# Shaping a minibinder against a bacterial thioesterase

A phenylalanine near the start of the target's chain lies against both helices of an 80-residue minibinder. The target is a thioesterase from an Acidobacteriota bacterium, or possibly one domain of it. All structures and binding changes here are computed predictions, not measurements.

Target sequence: MLLLFRFLRVVIASIFRSRIDPLGESIVHFLVLPHDCDLNIHLNAGRYLSFMDVARIDLIGRTRLGRGLLKKGWRPIMGGCQVLYRREIRPFERFRIRSRVIGWDEKWFYLEHIAEKGADTFCAKATVRTLIRGKSGNVKPQDVLALVGAEGLRSPEYETF

Starting binder: RRRHDDDDDDDDEEAKFHFKVFVLTYKVQKKIFKKQLKYLKKNGASPEEIFKLYFQFLFGFLELKLQFKADFRRILERRQ

A model of the two together, with the target as the first chain:
């Protein structure tokens, strides 16, 4: 695993951070290192997705969905993503990923990950479509939200792919 | 515009948090590394496999340290 220490750091940090609401925002900070970059000396496209995967752990953990999923034996499965790349991130630059659930339908959760430098320098955005697989088939988003007492929450309006 | 005691207390708590995470992450990885090393040696792993494990641990620790320094610098920059 190319991001093992970074994965562990985020998991450990998430255990001690405060809870966030199911529609709340997770912010995780990262540092780009030379081995994260391609030959053009900037963060490569695939590594953005890897950092976003790591950042999603903080979101799932702090909304307490992750604990509920583990108890039920339910697995999140990514069904697709769309990524917009706008600005480069270079070696030794700090950046953050803001992650949130932006909505759901009868089958899919839609998540957004925004990578930015500083307070307002947009670098990349991903929209990720995820379903939850249970023992007997797919689990509807409403039943997943029930794990944290949010089954009555209405999905916000969202742009799909 | 001036820094206030409330803002400094929040920054101090955040710095302590990141240091705690740094230390705990290192301790967990060190424990995992020691277990993996024992397993490899008991199972007759090649010198190359042992070198690879050692390098992965040292490189991962460097990554962790640099991340902690970056988090600490970010907090200091907010005070200014």
């Amino acid at each position: 695993m190319l991001l093992l220490f970074r994965f562990l750091r985020v998991v450990i940090a998430s255990i001690f951070r405060s809870r966030i609401d199911p529609l709340g925002e997770s912010i995780v900070h990262f540092l780009v290192l030379p081995h994260d970059c391609d030959l053009n000396i900037h963060l490569n496209a695939g590594r953005y997705l890897s950092f976003m995967d790591v950042a999603r752990i903080d979101l799932i953990g702090r909304t307490r969905l992750g604990r509920g999923l583990l108890k039920k034996g339910w697995r999140p499965i990514m069904g697709g993503c769309q990524v917009l790349y706008r600005r480069e991130i270079r070696p030794f630059e700090r950046f953050r990923i803001r992650s949130r659930v932006i909505g759901w339908d009868e089958k899919w959760f839609y998540l957004e990950h925004i990578a930015e430098k500083g307070a307002d320098t947009f670098c990349a955005k991903a929209t990720v479509r995820t379903l939850i697989r249970g023992k007997s088939g797919n689990v509807k988003p409403q039943d997943v939200l029930a794990l944290v007492g949010a089954e009555g929450l209405r999905s916000p309006e969202y742009e799909t792919f | 515009r001036r820094r206030h005691d409330d803002d400094d207390d929040d920054d101090d708590e955040e710095a302590k948090f990141h240091f705690k995470v740094f230390v705990l992450t290192y301790k967990v990885q060190k424990k995992i590394f020691k277990k993996q090393l024992k397993y490899l040696k008991k199972n007759g792993a090649s010198p190359e496999e042992i070198f690879k494990l050692y390098f992965q641990f040292l490189f991962g620790f460097l990554e962790l340290k640099l991340q902690f320094k970056a988090d600490f610098r970010r907090i200091l920059e907010r005070r200014q």

The binder's first helix follows a largely nonpolar target helix bearing Phe5, Leu8, Arg9, Ile12 and Phe16. Its second helix also reaches the target strands carrying His29, Phe30, Leu31 and Arg94. Each trial mutates the parent sequence, meaning the best design so far.

## F55K

Binder Phe55, in the second helix, has no steady target contact. Does lysine here weaken or strengthen the grip?

Neither: the predicted grip is essentially unchanged. Lys55 finds no steady partner either, which probably explains why a charge is tolerated. The mutation is not kept.

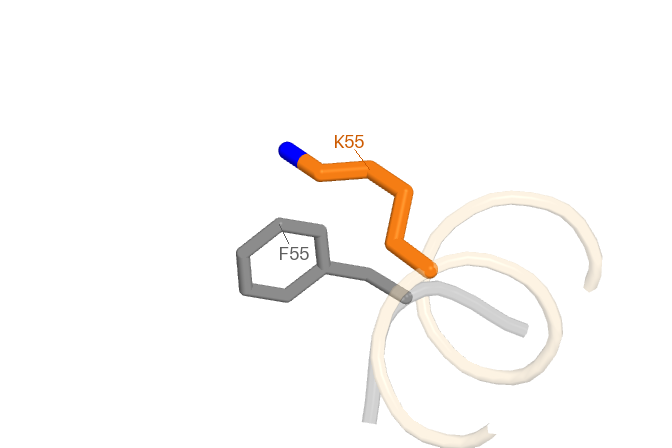
F55K, with the old side chain gray and the new one orange; target residues, blue in other close-ups, are too distant to appear. Here and below, any dashes link polar atoms that lie close in one sampled model; the discussion ignores those that don't recur across predictions.

## L64H

Binder Leu64, in the second helix, rests against target Phe5 and Arg9. Does histidine improve affinity?

Yes, predicted affinity improves, and L64H enters the parent sequence. His64 touches Phe5 but not Arg9, while binder Phe61 gains contact with Phe5 and binder Thr25 loses target Ile12. A cluster of rings around Phe5 may account for the gain.

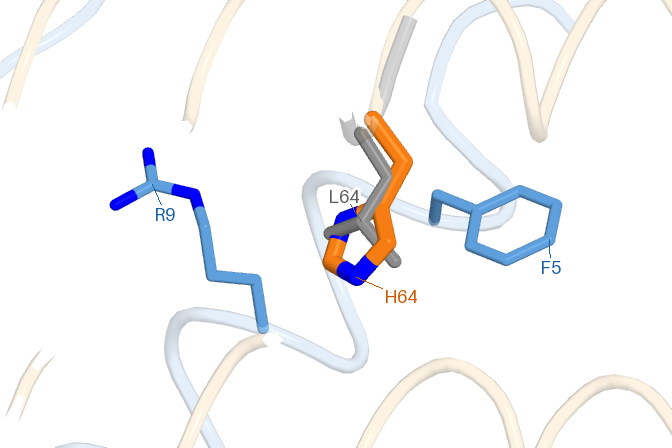
L64H beside target Phe5 and Arg9.

## E63H

Binder Glu63, in the second helix, touches target loop residues Leu33 and His35, hydrogen bonding to the latter. How does a histidine variant stack up against the parent sequence?

Behind it in predicted binding, so Glu63 stays. His63 meets target Leu2 and Leu33 but loses His35. It may be costly to fit a bulky ring here with no hydrogen bond in return.

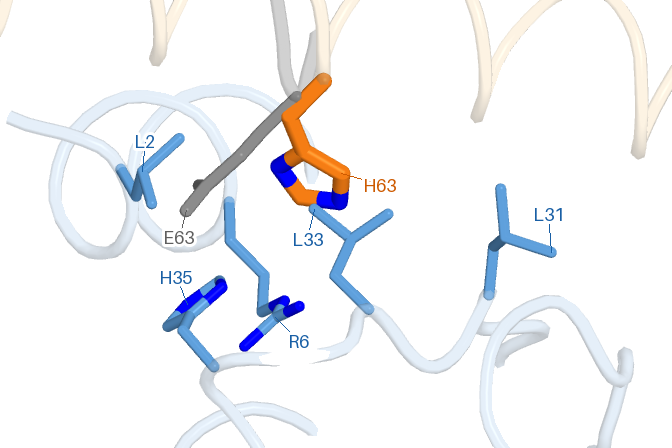
E63H with target Leu2, Leu33 and His35.

## K20F, Q29A and E63G

In the binder's first helix, Lys20 touches target Phe16, and Gln29 touches target Leu4, Phe5 and Leu8; binder Glu63 bonds to target His35. Do phenylalanine, alanine and glycine, respectively, loosen or tighten the grip?

They tighten the modelled grip, and all three join the parent sequence. Phe20 meets Phe16, Ala29 retains Phe5, and Gly63 only grazes Leu33. Binder Thr25, Ile32 and Phe33 gain target Phe5, Leu4 and Met1, respectively. Better nonpolar packing may outweigh the lost hydrogen bond, though no single mutation can take the credit.

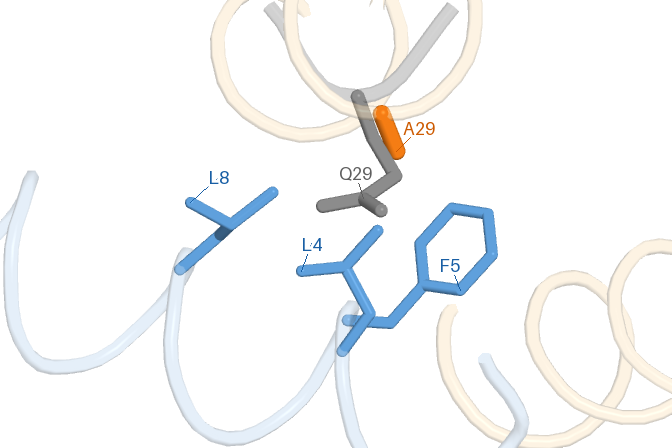
Q29A against target Leu4, Phe5 and Leu8.

## Y26F

Binder Tyr26, in the first helix, just brushes target Phe5. Does removing its hydroxyl to make phenylalanine raise affinity?

No, computed affinity is steady, and Tyr26 remains. Phe26 is equally peripheral, suggesting that the hydroxyl contributes little.

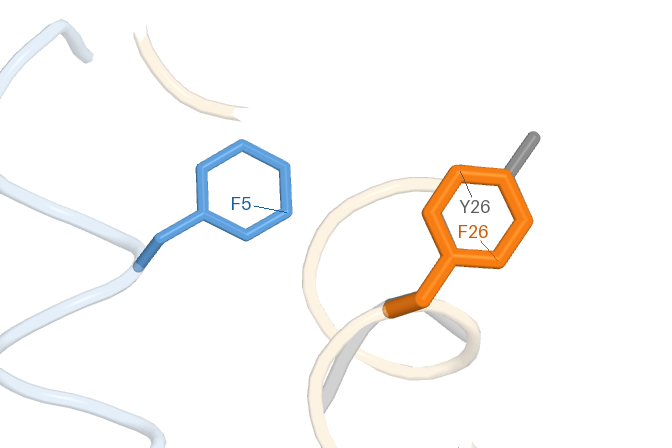
Y26F near target Phe5.

## H64K

Binder His64 lies against target Phe5. Where does a lysine variant stand relative to the parent sequence?

Far behind in predicted binding, so His64 stays. The variant cannot be placed reliably on the target, leaving its contacts unknown. Plausibly, a flexible, positively charged side chain is a poor substitute for a ring so near target Arg9.

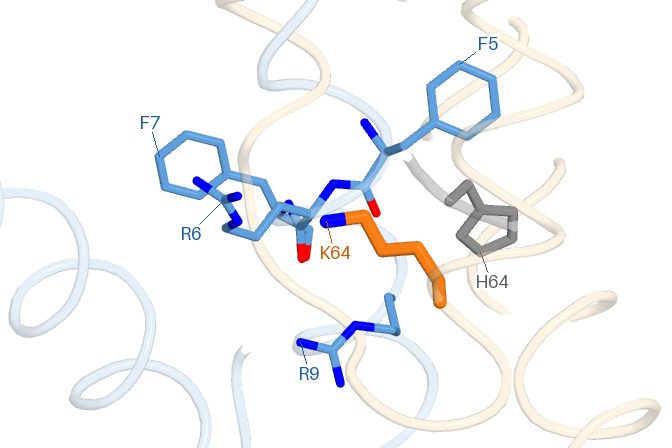
H64K laid onto the parent sequence's pose, with target Phe5, Arg6, Phe7 and Arg9.

## T25V

Binder Thr25, in the first helix, sits among target Phe5, Leu8 and Arg9. Does valine weaken or strengthen the hold?

Neither, as modelled, and Thr25 is retained. Val25 keeps those neighbours and adds target Ile12. The two side chains have similar branched shapes, which may matter more here than polarity.

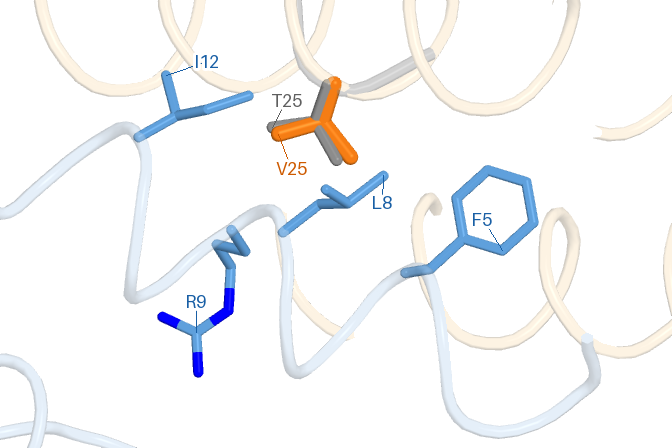
T25V among target Phe5, Leu8, Arg9 and Ile12.

## Q67Y

Binder Gln67, in the second helix, touches target Arg9 and Phe30 and hydrogen bonds to the backbone of His29 and Leu31. Does tyrosine improve affinity?

No, predicted affinity drops, and the mutation is discarded. Tyr67 lies against all these residues and hydrogen bonds to Arg9, but the backbone bonds disappear, as does binder Arg74's bond to His29. Glutamine's amide, with its separate donor and acceptor, probably matches the strand better.

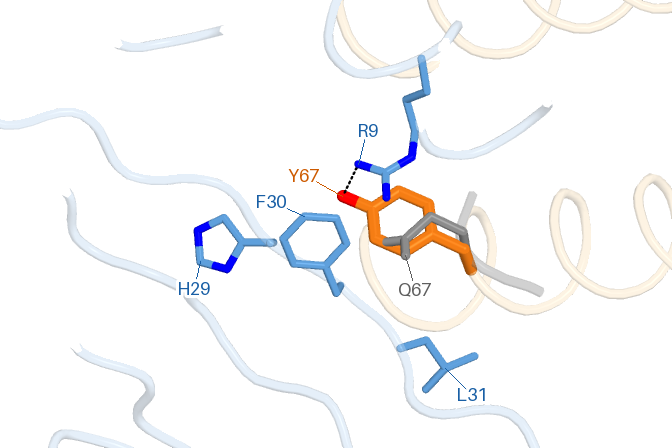
Q67Y with target Arg9, His29, Phe30 and Leu31.

## F33W

Binder Phe33, in the first helix, leans on target Met1. How does a tryptophan variant compare with the parent sequence?

Roughly level in computed binding, so Phe33 stays. Trp33 still meets Met1, while binder Phe57 loses that contact and binder Ile32 gains target Leu8. The larger ring seems merely to redistribute the packing.

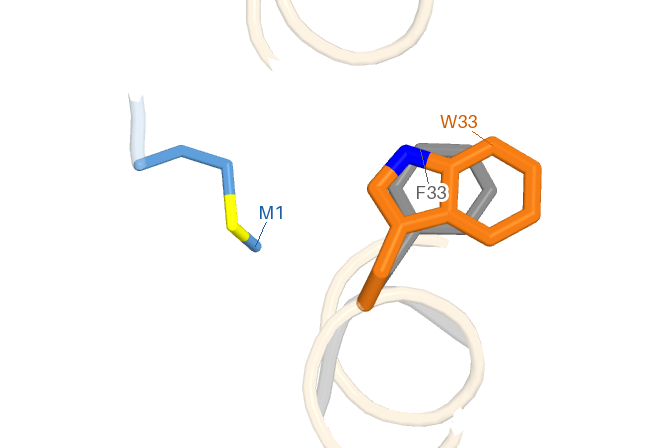
F33W beside target Met1.

## Q67E

Binder Gln67 bonds to the target's strand backbone near Arg9. Does negatively charged glutamate weaken or strengthen the grip?

It weakens the predicted grip and is dropped. Glu67 forms salt bridges with target Arg6 and Arg9 and keeps the backbone bond to Leu31, but loses the one to His29. A carboxylate cannot donate a hydrogen bond, and the charge pairing apparently does not compensate.

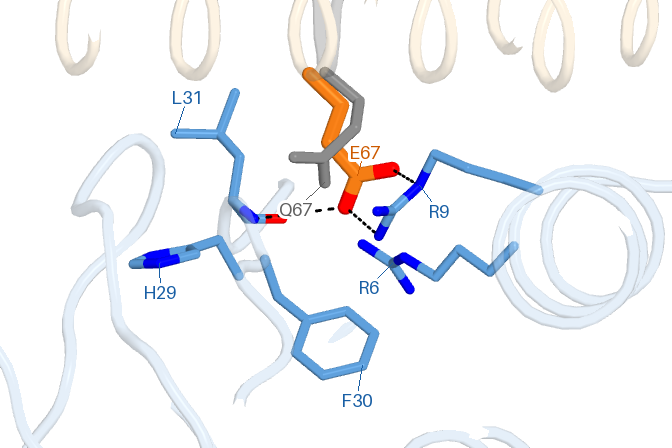
Q67E with target Arg6, Arg9, His29 and Leu31.

## H64W, Q67W and R74N

Along the binder's second helix, His64 touches target Phe5, Gln67 bonds to the strand backbone, and Arg74 bonds to target His29. Do tryptophans at 64 and 67, with asparagine at 74, improve affinity?

No, expected affinity falls sharply, and the parent sequence stands. No dependable bound arrangement emerges. The large rings may crowd the interface, but the mutations' effects cannot be separated.

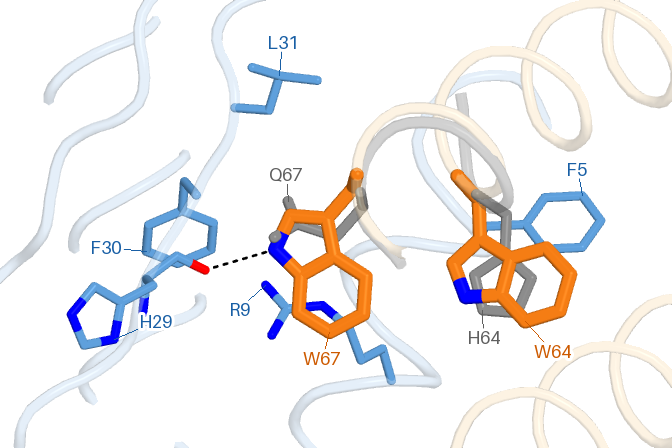
Q67W and H64W with target Phe5, Arg9 and His29 through Leu31.

## Q36L

Binder Gln36, in the first helix, scarcely reaches target Met1. How does a leucine variant measure up?

About even with the parent sequence in predicted binding, and it is not adopted. Leu36 settles against Met1, but extra contact at the tip of the target chain appears to be worth little.

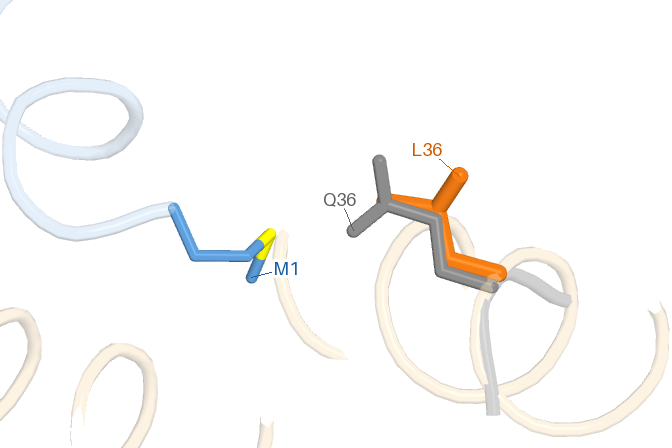
Q36L beside target Met1.

## F33Y, F61Q and Q67R

Binder Phe33 touches target Met1, binder Phe61 in the second helix touches target Phe5, and binder Gln67 bonds to the strand. Do tyrosine, glutamine and arginine, respectively, loosen or tighten the hold?

They loosen the modelled hold greatly, and none is kept. The binder's placement is too uncertain to give contacts. Possible causes include losing a ring beside Phe5 and putting positive charge near target Arg9.

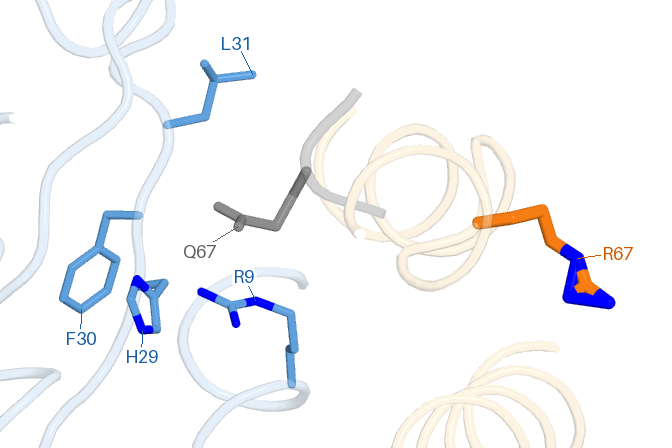
Q67R laid onto the parent sequence's pose, with target Arg9 and His29 through Leu31.

## F59D, F61L and Q67I

In the binder's second helix, Phe59 skims target Leu2, Phe61 meets target Phe5, and Gln67 bonds to the strand. Do aspartate, leucine and isoleucine, respectively, raise affinity?

No, predicted affinity drops steeply, and the set is discarded. Asp59 hydrogen bonds to target His35, and Leu61 retains Phe5. Ile67 touches target Arg6, Arg9, Leu31 and Leu33 without bonding to the backbone, a likely contributor that this trial does not isolate.

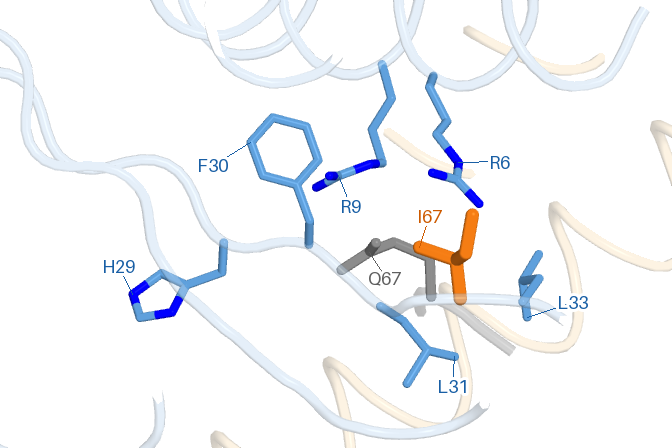
Q67I with target Arg6, Arg9, Leu31 and Leu33.

## Q36W, G60I and Q67W

Binder Gln36 grazes target Met1, binder Gly60 in the second helix grazes target Leu2 and Phe5, and binder Gln67 bonds to the strand. How do tryptophans at 36 and 67, with isoleucine at 60, stack up?

Far behind in computed binding, so the parent sequence stays. Trp36 has no stable partner, while Ile60 contacts target Met1, Leu2, Leu4 and Phe5. Trp67 keeps the backbone bond to His29 but loses that to Leu31, consistent with a ring nitrogen that can only donate. Bulk at 60 may also contribute.

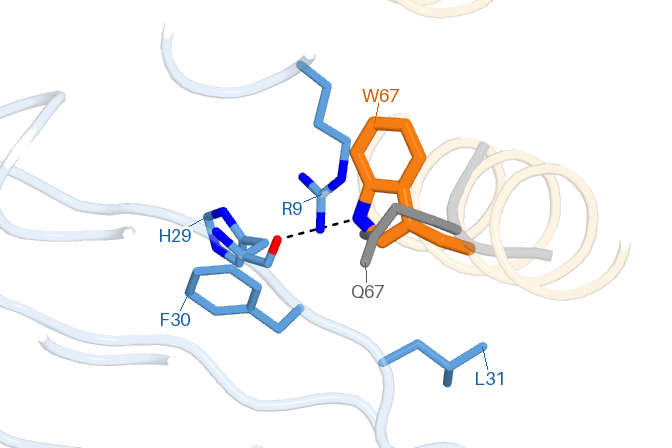
Q67W with target Arg9, His29, Phe30 and Leu31.

## Q56S

Binder Gln56, in the second helix, lies against target Met1 and Leu2. Does the shorter serine weaken or strengthen the grip?

Neither, by prediction, and Gln56 remains. Ser56 keeps only Met1, and binder Arg74 loses its hydrogen bond to target His29. Neither lost interaction seems essential.

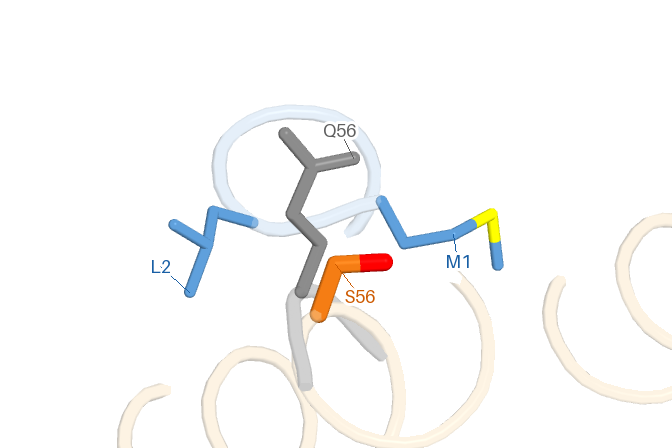
Q56S near target Met1 and Leu2.

## A29M

Binder Ala29 touches target Phe5. Does the longer methionine improve affinity?

No, modelled affinity holds steady, so Ala29 stays. Met29 reaches target Met1, Leu4, Phe5 and Leu8, but binder Thr25 loses Phe5 and binder Val28 loses Leu8. The gains and losses may cancel.

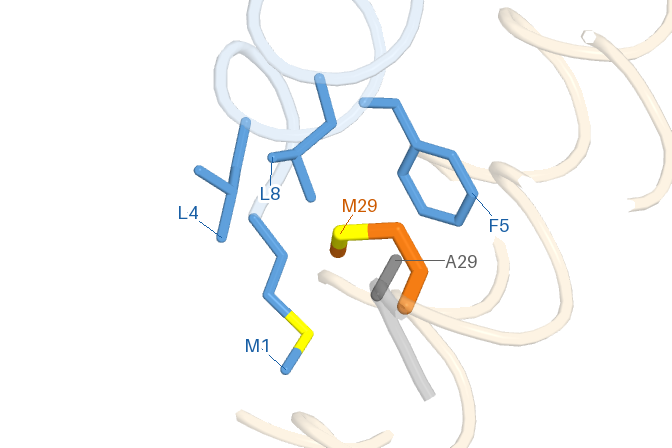
A29M among target Met1, Leu4, Phe5 and Leu8.

## L24F, A29G and Q67F

In the binder's first helix, Leu24 meets target Ile12 and Ala29 meets target Phe5; binder Gln67 bonds to the strand. How do phenylalanines at 24 and 67, with glycine at 29, compare with the parent sequence?

They trail it in predicted binding and are not kept. Phe24 retains Ile12, while Gly29 hardly reaches Phe5 and Leu8. Phe67 covers target Arg9 and His29 through Leu31 without hydrogen bonds. That loss may explain part of the decline, and glycine may also destabilize the helix.

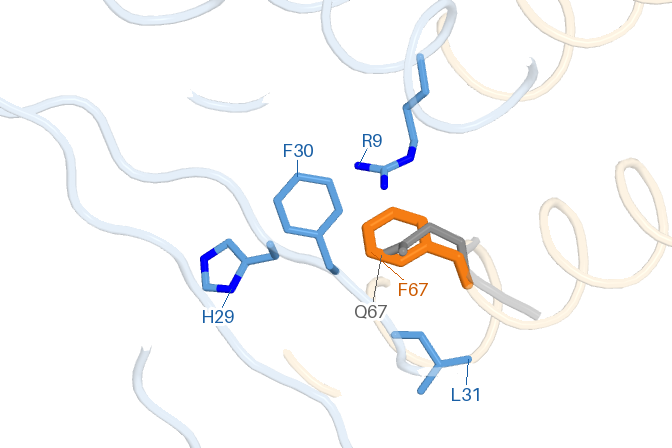
Q67F with target Arg9, His29, Phe30 and Leu31.

## The design carrying K20F, Q29A, E63G and L64H

The best design combines these four mutations. It is predicted to bind far better than the starting binder, with a confidently modelled interface.

Final sequence: RRRHDDDDDDDDEEAKFHFFVFVLTYKVAKKIFKKQLKYLKKNGASPEEIFKLYFQFLFGFLGHKLQFKADFRRILERRQ

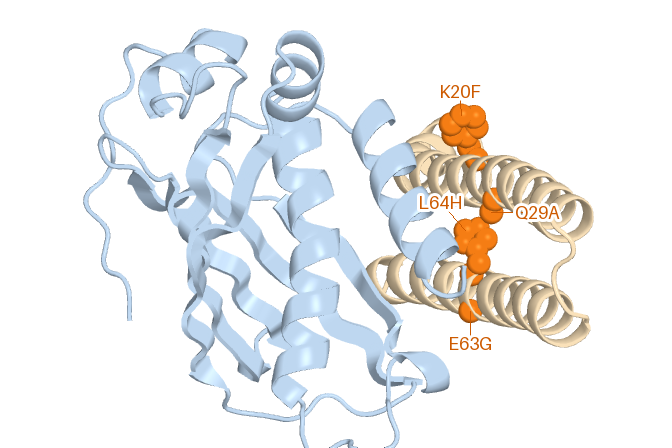
The final complex, with the target pale blue, the binder pale orange and the mutated side chains as orange spheres.

## What does this target want from a binder?

The predictions favor a mostly nonpolar face along the target helix. Binder Thr25, Ala29, Phe57, Phe61 and His64 surround target Phe5, while binder Phe17, Phe20, Val21, Leu24 and Val28 cover the stretch from target Leu8 to Phe16. At position 64, histidine is preferred to leucine and strongly to lysine. Phe20, Ala29 and Gly63 are supported as a group, with methionine doing about as well at 29.

At the target strands, the predictions favor glutamine at binder position 67, whose amide bonds to the backbone of His29 and Leu31. Every variant replacing it fares worse, although only tyrosine and glutamate are tested alone. Nearby, binder Asp71 and Glu77 form modelled salt bridges with target Arg9 and Arg94, respectively, whose value no trial tests.

The changes to avoid, on these predictions, are lysine at 64, histidine at 63 and loss of the amide at 67. Extra nonpolar bulk at 33 or 36, beside target Met1, is tolerated but brings no clear gain.